# Side-chain swaps in a nanobody designed against a RelE/ParE family toxin

The starting design was a 123-residue nanobody modelled against a helical surface of a type II toxin-antitoxin system RelE/ParE family toxin from Bacteroidota. All structures and outcomes here were predicted by computation, and none was measured in an assay.

Target sequence: MYKVVMLISAKHDIREAALWYNLQKKELGKKFALKVRQKINLIRKNPYSYTTRYDEVKTAVLDVFPFMIHYKVDEFDKLITIYAVLHTSHNPDMPKQRG

Starting nanobody: QVQLVETGGGLVQAGGSLRLSCVASGGLGSVDAAGWFRQAPGKERDFVAGIFLKTGRTYYQDSVKGRFTISRDNAKNTVYLQMNSLKPEDTAVYYCKALIEIDPEDLDFKEVWGRGTLVTVSS

Here is the predicted structure of the unmutated complex.
């Protein structure tokens, strides 16, 4: 099974998104973080099942949230590096607060 | 510790402008994000605008984008909402909200709300 390392930039991405979701509704940030962890576990189990975008960077879309995990696979070291967790669009839509 | 007080509400004619202020009596230094919400009679409290206090990044509901501006003055511990080109549908009680980090490892935040300030836009 591959080892996962998360860059500081990716940790920052997750915190910023969680803060945004918590501004909208209590506990949404924790739900977001859970979905990130769940997707990272799926990536770890099958790192080549997701789309390569450019320069060997692969992207995996989260469940529920419009975000993608950007990562690379080092097959020699059996290492997955998580580079970023970003909104799926160039102009991210602000999630509307649901009633 | 942090308490929020909104001011600047009132009656204004359609097309007019108003500036709301939200003073954080415990200081803005501990606040990670702030936002404005509004509640019209018989409706739920809706997001209007937000600001991340470390980066200055701002966000707006689509219906207010281009008309409303959120900002802050750290020296005065105040978050502002400048409301231009007001419409009768902007009539609501406006609330300030702050998020304060409790535990950075758990992404856990405390919510603090102000008591609200009434904005009435006459046609």
């Amino acid at each position: 099974m591959y080892k996962v390392v998360m860059l500081i930039s990716a940790k920052h991405d997750i915190r910023e998104a969680a803060l945004w979701y918590n501004l909208q509704k209590k506990e949404l940030g924790k739900k977001f973080a859970l979905k990130v962890r769940q997707k990272i576990n799926l990536i770890r189990k099958n790192p080549y099942s997701y789309t390569t975008r450019y320069d060997e960077v692969k992207t995996a879309v989260l469940d529920v949230f419009p975000f993608m995990i950007h990562y690379k696979v080092d097959e020699f070291d059996k290492l997955i590096t998580i580079y970023a967790v970003l909104h799926t669009s160039h102009n991210p839509d602000m999630p509307k607060q649901r009633g | 510790q942090v308490q929020l007080v909104e001011t600047g509400g009132g009656l204004v004619q359609a097309g007019g402008s108003l500036r709301l202020s939200c003073v954080a009596s415990g200081g803005l230094g501990s606040v990670d994000a702030a936002g404005w919400f509004r509640q019209a009679p018989g409706k739920e409290r809706d997001f209007v605008a937000g600001i991340f206090l470390k980066t200055g990044r701002t966000y707006y509901q689509d219906s207010v984008k281009g008309r409303f501006t959120i900002s802050r003055d750290n020296a005065k511990n105040t978050v502002y909402l400048q409301m231009n080109s007001l419409k009768p549908e902007d009539t609501a009680v406006y609330y300030c909200k702050a998020l304060i980090e409790i535990d950075p490892e758990d992404l856990d935040f405390k919510e603090v709300w102000g008591r609200g300030t009434l904005v009435t836009v006459s046609s």

Residues are numbered sequentially along each chain, not by an antibody scheme. Target Leu19 lay among binder Asp32 and Ala33 of CDR1, Phe52 of CDR2, and Leu99 and Phe109 of CDR3. Binder Phe52 and Tyr59 covered target Trp20, while binder Phe47 and Leu99 met target Leu23. Binder Lys97 hydrogen-bonded to the target backbone at Asn22 and Leu23. Salt bridges joined binder Asp32 and Glu101 to target Arg15, and binder Asp108 to target Lys30.

Each trial made swaps in the best nanobody so far, the incumbent, and was ranked against it.

## Trial 1: tyrosine in place of Arg57, histidine in place of Phe109

Binder Arg57 only grazed target Glu16, while Phe109 rested on target Leu19. With both swapped, the design ranked about the same and was not kept. Tyrosine remained marginal, whereas histidine retained the Leu19 contact and hydrogen-bonded to target Asn22. New contacts elsewhere were mixed, with target Asp93 near both an opposite charge, binder Lys65, and a like charge, binder Asp62.

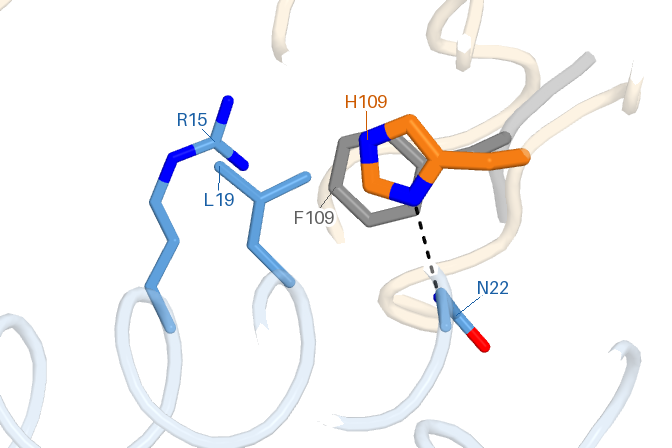
Histidine (orange) in place of Phe109 (gray), with target Arg15, Leu19 and Asn22 in blue. Each close-up shows one of several predicted models, with close polar atoms joined by dashes; the discussion ignores those that don't recur across predictions.

## Trial 2: glutamine in place of Phe109

The ring lying on target Leu19 gave way to an amide. This variant ranked better and became the incumbent. Glutamine left Leu19 and hydrogen-bonded to target Asn22, while several contacts lapsed, including binder Asp32's salt bridge. A polar partner probably suited Asn22, although histidine had made such a bond without a net gain in its paired trial.

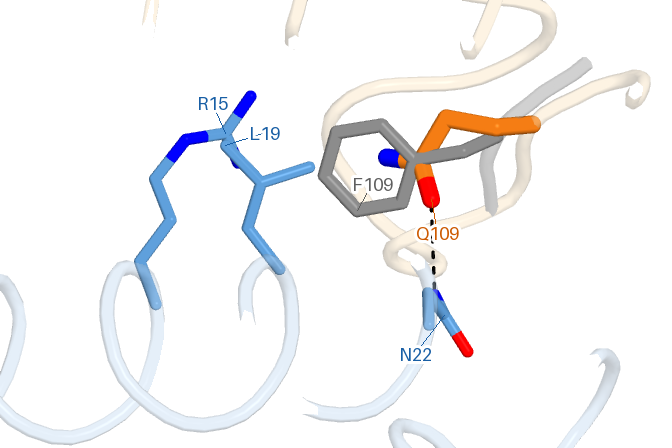
Glutamine in place of Phe109, beside target Arg15, Leu19 and Asn22.

## Trial 3: glutamine in place of Gly50, lysine in place of Arg57

Binder Gly50 scarcely reached target Leu23, and Arg57 now formed a salt bridge with target Glu16. The pair of swaps ranked far worse. Lysine preserved the bridge, and glutamine met target Trp20 and Leu23, hydrogen-bonding to the former, but binder Ala33 lost target Leu19. Bulk at the glycine site may have disturbed the fit, though neither swap was tested alone.

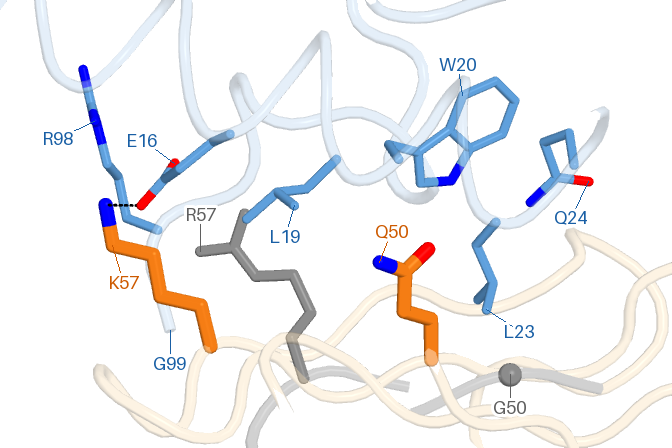
Glutamine in place of Gly50 and lysine in place of Arg57, with target residues including Glu16, Trp20 and Leu23.

## Trial 4: tyrosine in place of Phe52, glutamine in place of Asp108

Binder Phe52 lay across target Glu16, Leu19 and Trp20, and Asp108 paired with target Lys30. Changing both gave a design that ranked worse. Tyrosine lost Trp20, and the new glutamine found no stable partner. Either loss could have contributed.

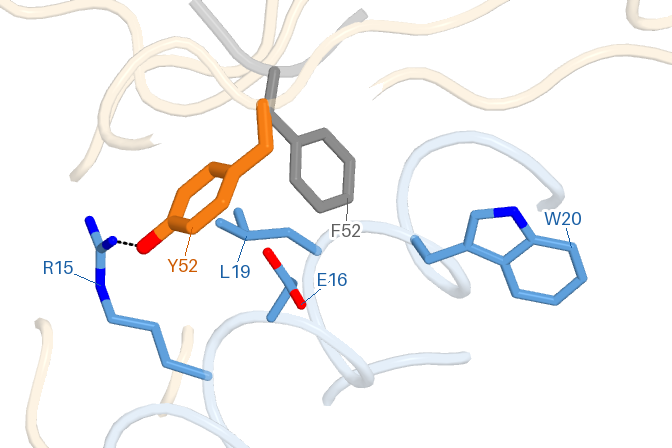
Tyrosine in place of Phe52, near target Arg15, Glu16, Leu19 and Trp20.

## Trial 5: asparagine in place of Tyr59, tyrosine in place of Leu99

Binder Tyr59 leaned on target Trp20, and Leu99 sat against target Asn22 and Leu23. The result ranked far worse. It could not be placed reliably on the target, leaving no contacts to interpret. Removing one ring may have uncovered Trp20, or adding the other may have crowded the helix.

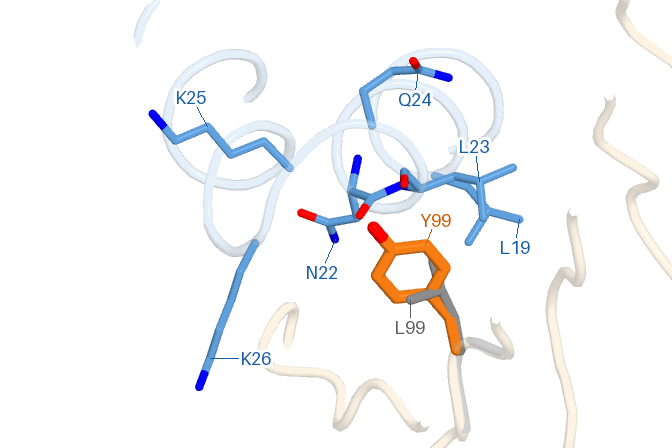
Tyrosine in place of Leu99, laid onto the earlier pose, with target residues including Leu19, Asn22 and Leu23.

## Trial 6: phenylalanine in place of Asp106

At this stage binder Asp106 merely brushed target Lys30. With phenylalanine there, the nanobody ranked worse. The pose shifted, the ring made only glancing contact with target Arg37, and binder Asp108 lost its bridge to Lys30. The large hydrophobic group apparently found little surface to bury against.

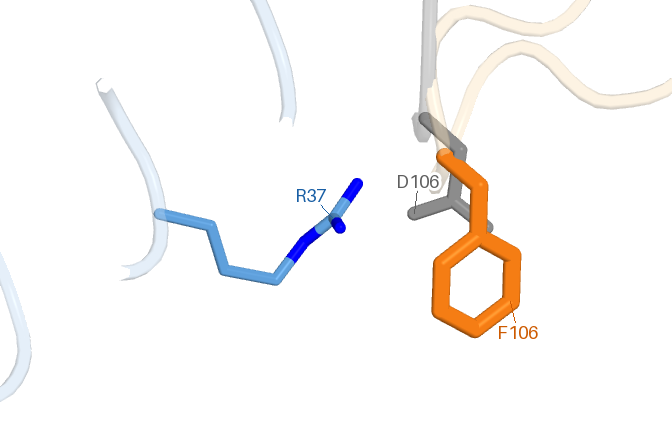
Phenylalanine in place of Asp106 near target Arg37, with the old binder laid onto the new pose.

## Trial 7: tyrosine in place of Leu107

Binder Leu107 touched target Arg15 and Ala18 and made a backbone hydrogen bond to target Asn22. Tyrosine ranked better and was carried forward. It preserved those contacts and also reached target Ile14 and Ala33, while binder Phe47 regained target Leu23. The broader ring probably covered this largely nonpolar patch more fully.

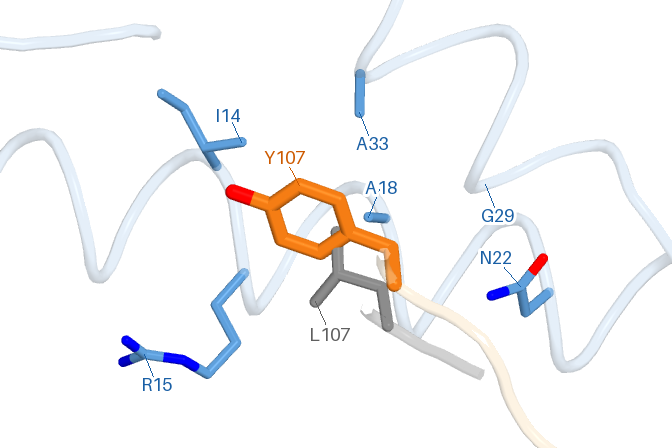
Tyrosine in place of Leu107, among target Ile14, Arg15, Ala18, Asn22, Gly29 and Ala33.

## Trial 8: lysine in place of Leu99

A charged side chain replaced the leucine resting on target Asn22 and Leu23. It ranked far worse, and no dependable pose emerged. One plausible cause was the cost of taking a charge out of water beside target Leu23.

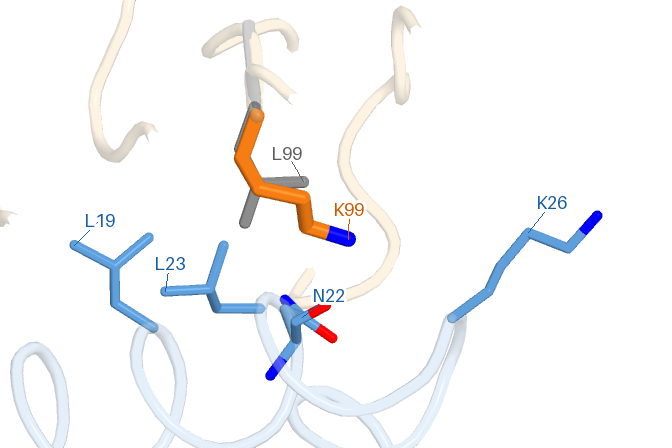
Lysine in place of Leu99, laid onto the earlier pose beside target Leu19, Asn22, Leu23 and Lys26.

## Trial 9: phenylalanine in place of Leu99

This swap kept a hydrophobic residue facing target Asn22 and Leu23. The variant ranked far worse, again without a trustworthy placement. Hydrophobicity alone therefore seemed insufficient, and a rigid ring may not have fitted where branched leucine did.

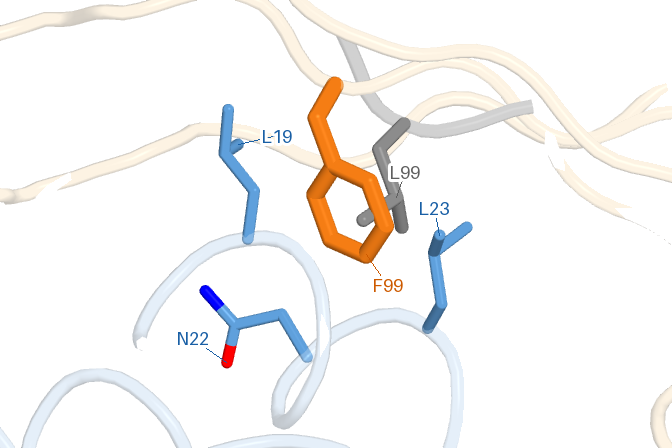
Phenylalanine in place of Leu99, with target Leu19, Asn22 and Leu23.

## Trial 10: alanine in place of Asp32, aspartate in place of Glu111

Binder Asp32 lay against target Leu19, and Glu111 against target Lys26. Together the swaps ranked better, giving a new incumbent. Alanine kept the Leu19 contact, the shorter acid only skimmed target Asn22 and Lys26, and binder Phe47 lost target Leu23. Removing a charge beside Leu19 may have helped, but the contacts showed no obvious gain and neither swap could be credited separately.

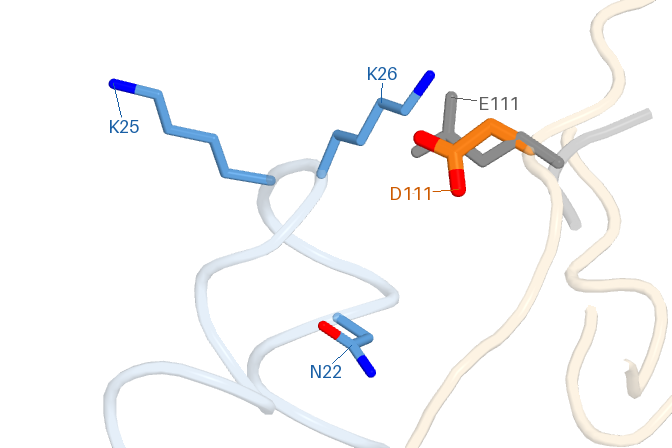
Aspartate in place of Glu111, near target Asn22, Lys25 and Lys26.

## Trial 11: proline in place of Asp106, leucine in place of Asp108

Binder Asp106 now held the salt bridge to target Lys30, while Asp108 sat near the like charge of target Glu27. Replacing both acids ranked far worse. Neither new residue held a lasting contact, although contacts formed elsewhere, including a bridge from binder Glu101 to target Arg15. Leaving Lys30 without either acid may have been costly, or proline may have distorted the loop.

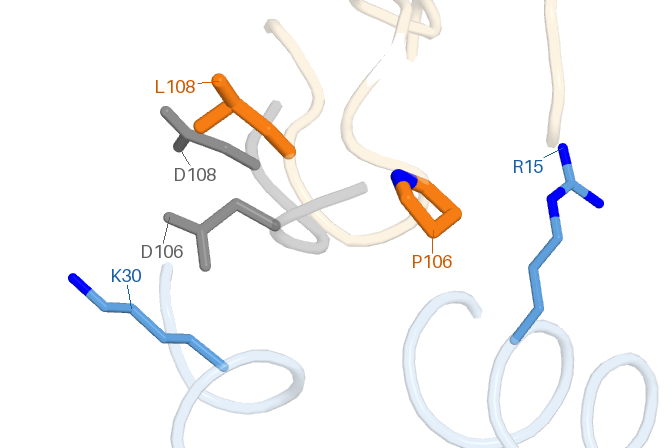
Proline in place of Asp106 and leucine in place of Asp108, with target Arg15 and Lys30.

## Trial 12: glutamate in place of both Asp106 and Asp108

The same acids, next to target Lys30 and Glu27 respectively, were each lengthened by one carbon. The ranking hardly moved, and the incumbent stayed. Binder Glu108 took over the bridge as Glu106 all but let go of Lys30, an exchange that probably balanced out.

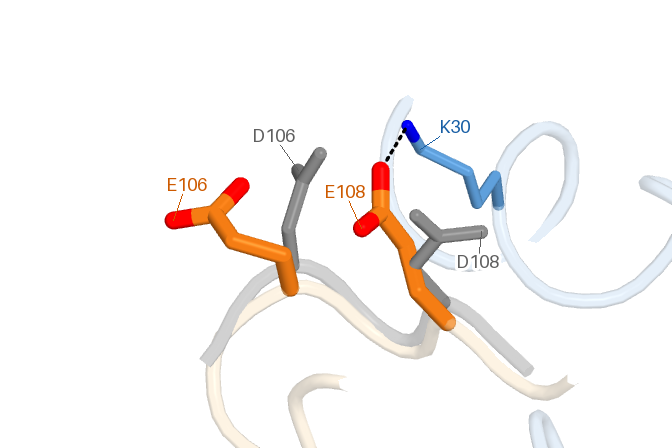
Glutamate in place of both Asp106 and Asp108, beside target Lys30.

## Trial 13: serine in place of Thr55, glutamate in place of Asp106

Binder Thr55 lightly touched target Glu16, and Asp106 paired with target Lys30. This combination ranked about level with the incumbent and was set aside. Serine stayed peripheral, and glutamate kept only faint contact with Lys30, suggesting that this particular bridge was dispensable.

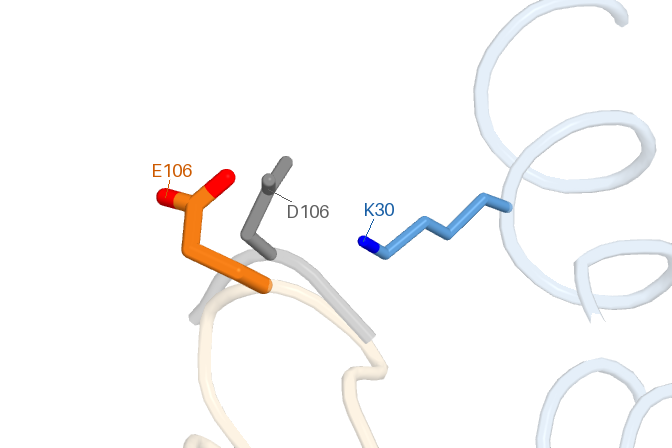
Glutamate in place of Asp106, with target Lys30.

## Trial 14: leucine in place of Phe52, glutamate in place of Asp106

Binder Phe52 spanned target Glu16, Leu19 and Trp20, while Asp106 bridged to target Lys30. The variant ranked much the same and was not adopted. The bridge lapsed and leucine lost Trp20, but binder Phe47 met that tryptophan and binder Thr55 hydrogen-bonded to Glu16. These neighbours may have compensated for the smaller side chain.

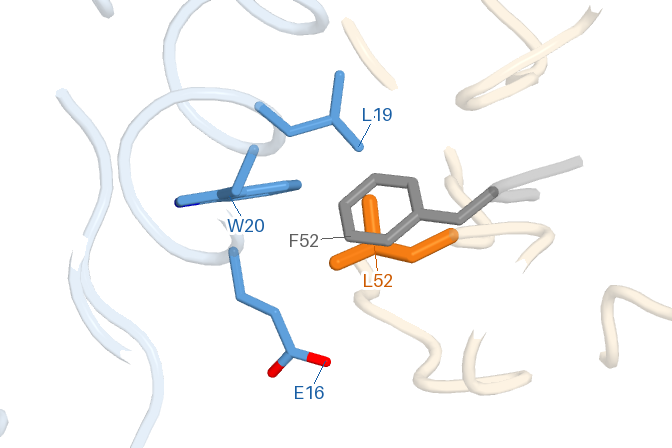
Leucine in place of Phe52, with target Glu16, Leu19 and Trp20.

## Trial 15: isoleucine in place of Ala32, glutamate in place of Asp106

Binder Ala32 touched target Leu19, and Asp106 was paired with target Lys30. The swapped design ranked worse. Isoleucine still met Leu19, and glutamate again only grazed Lys30. The contacts did not explain the drop, though a branched side chain may have been too bulky at position 32.

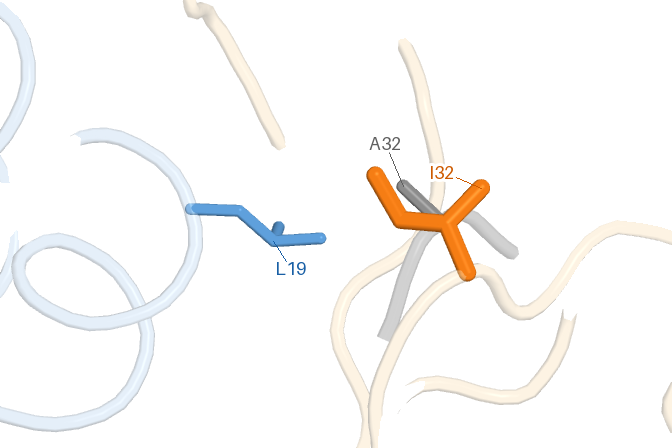
Isoleucine in place of Ala32, beside target Leu19.

## Trial 16: glutamate in place of Asp106

Here the acid bridging to target Lys30 was lengthened on its own. It ranked about the same, leaving the incumbent in place, although the bridge dwindled to slight contact. This pointed to isoleucine as the likelier cause of the previous trial's decline.

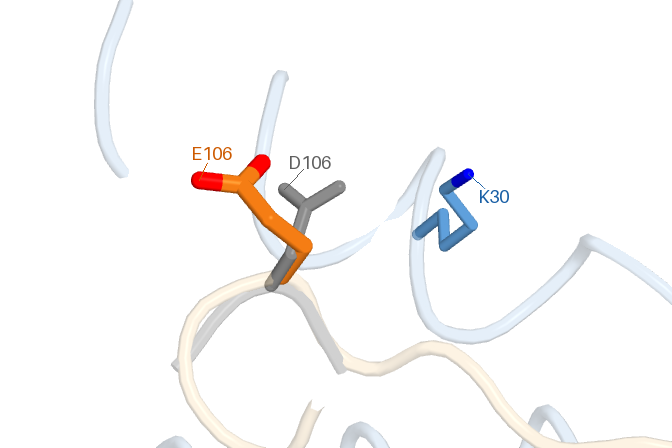
Glutamate in place of Asp106, next to target Lys30.

## Trial 17: asparagine in place of Asp106

The partner of target Lys30 kept its size but lost its charge. Its rank was essentially unchanged, and the swap was not retained. Asparagine scarcely touched the lysine, so a charge at position 106 seemed unnecessary, at least with binder Asp108 present.

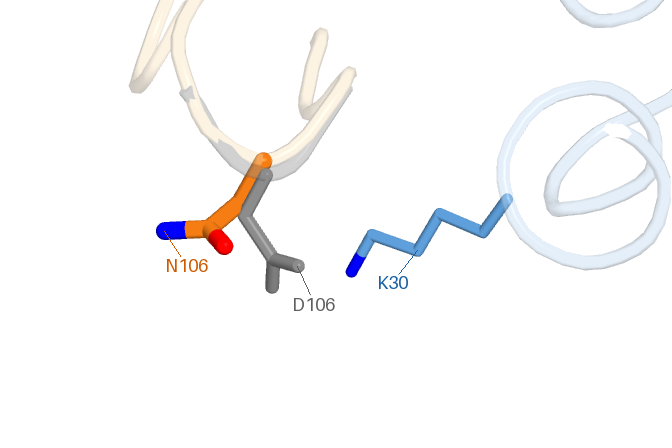
Asparagine in place of Asp106, with target Lys30.

## Trial 18: tyrosine in place of Lys97

Binder Lys97 donated a hydrogen bond to the backbone of target Leu23. The tyrosine variant ranked far worse and had no reliable pose. Exposed carbonyls near the end of a helix suit a positive amine, and a bulky neutral ring probably could not fill that role.

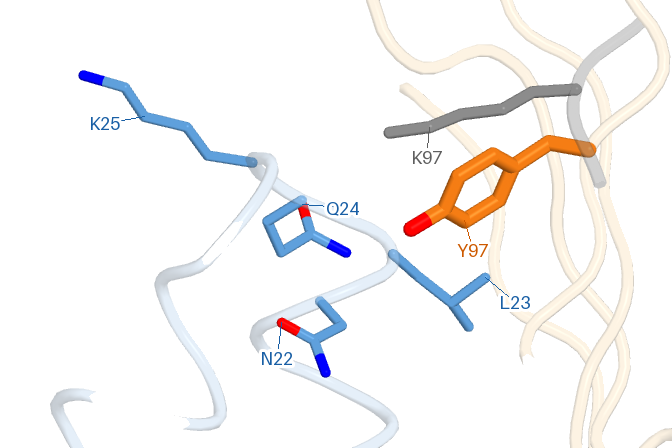
Tyrosine in place of Lys97, with target Asn22, Leu23, Gln24 and Lys25.

## Trial 19: lysine in place of Arg57, methionine in place of Leu99

Binder Arg57 paired with target Glu16, and Leu99 lay on target Asn22 and Leu23. The two swaps ranked far worse. Lysine kept the bridge, while methionine traded Leu23 for target Leu19. Despite some gains elsewhere, binder Ala32 and Ala33 lost Leu19, and binder Tyr107 lost target Ile14. Methionine may have displaced its neighbours, but the lysine swap also appeared in trial 3 and could have contributed to both declines.

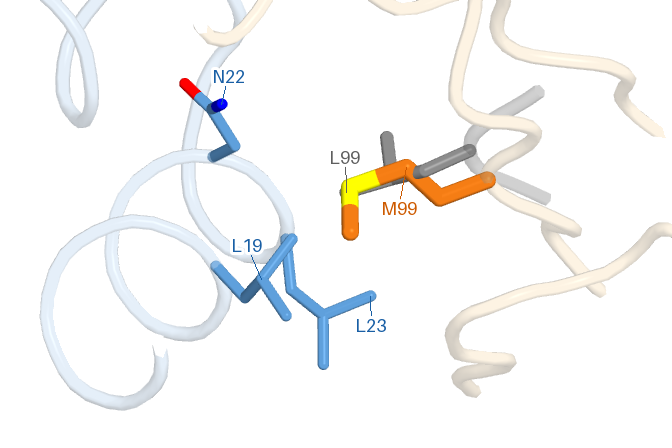
Methionine in place of Leu99, beside target Leu19, Asn22 and Leu23.

## The final design

The overall best was the incumbent from trial 10, carrying alanine in place of Asp32, tyrosine in place of Leu107, glutamine in place of Phe109 and aspartate in place of Glu111. It ranked far better than the start, and its interface was predicted with moderate confidence.

Final nanobody: QVQLVETGGGLVQAGGSLRLSCVASGGLGSVAAAGWFRQAPGKERDFVAGIFLKTGRTYYQDSVKGRFTISRDNAKNTVYLQMNSLKPEDTAVYYCKALIEIDPEDYDQKDVWGRGTLVTVSS

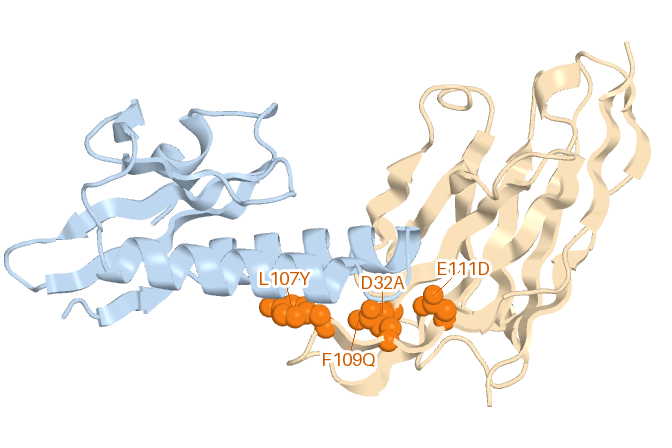
The whole final complex, with the target pale blue, the binder pale orange and side chains that differ from the start as orange spheres.

## What the target wanted from a binder

The predictions favored close, largely nonpolar packing around target Leu19, Trp20 and Leu23. The binder supplied this through alanines at 32 and 33, rings at 52 and 59, and leucine at 99, with leucine also tolerated at 52. Beyond that core, they favored tyrosine at 107 over target Ile14, Ala18 and Ala33, glutamine at 109 for target Asn22, and lysine at 97 for the backbone of target Leu23. Arginine remained at 57 opposite target Glu16, although its contribution was never isolated. Near target Lys30, binder position 106 accepted aspartate, glutamate or asparagine.

The predictions disfavored a ring or lysine at binder position 99, tyrosine at 97 and phenylalanine at 106. Less directly, paired swaps argued against methionine at 99, added bulk at 32 or 50, and replacing the acids at both 106 and 108 with nonpolar residues.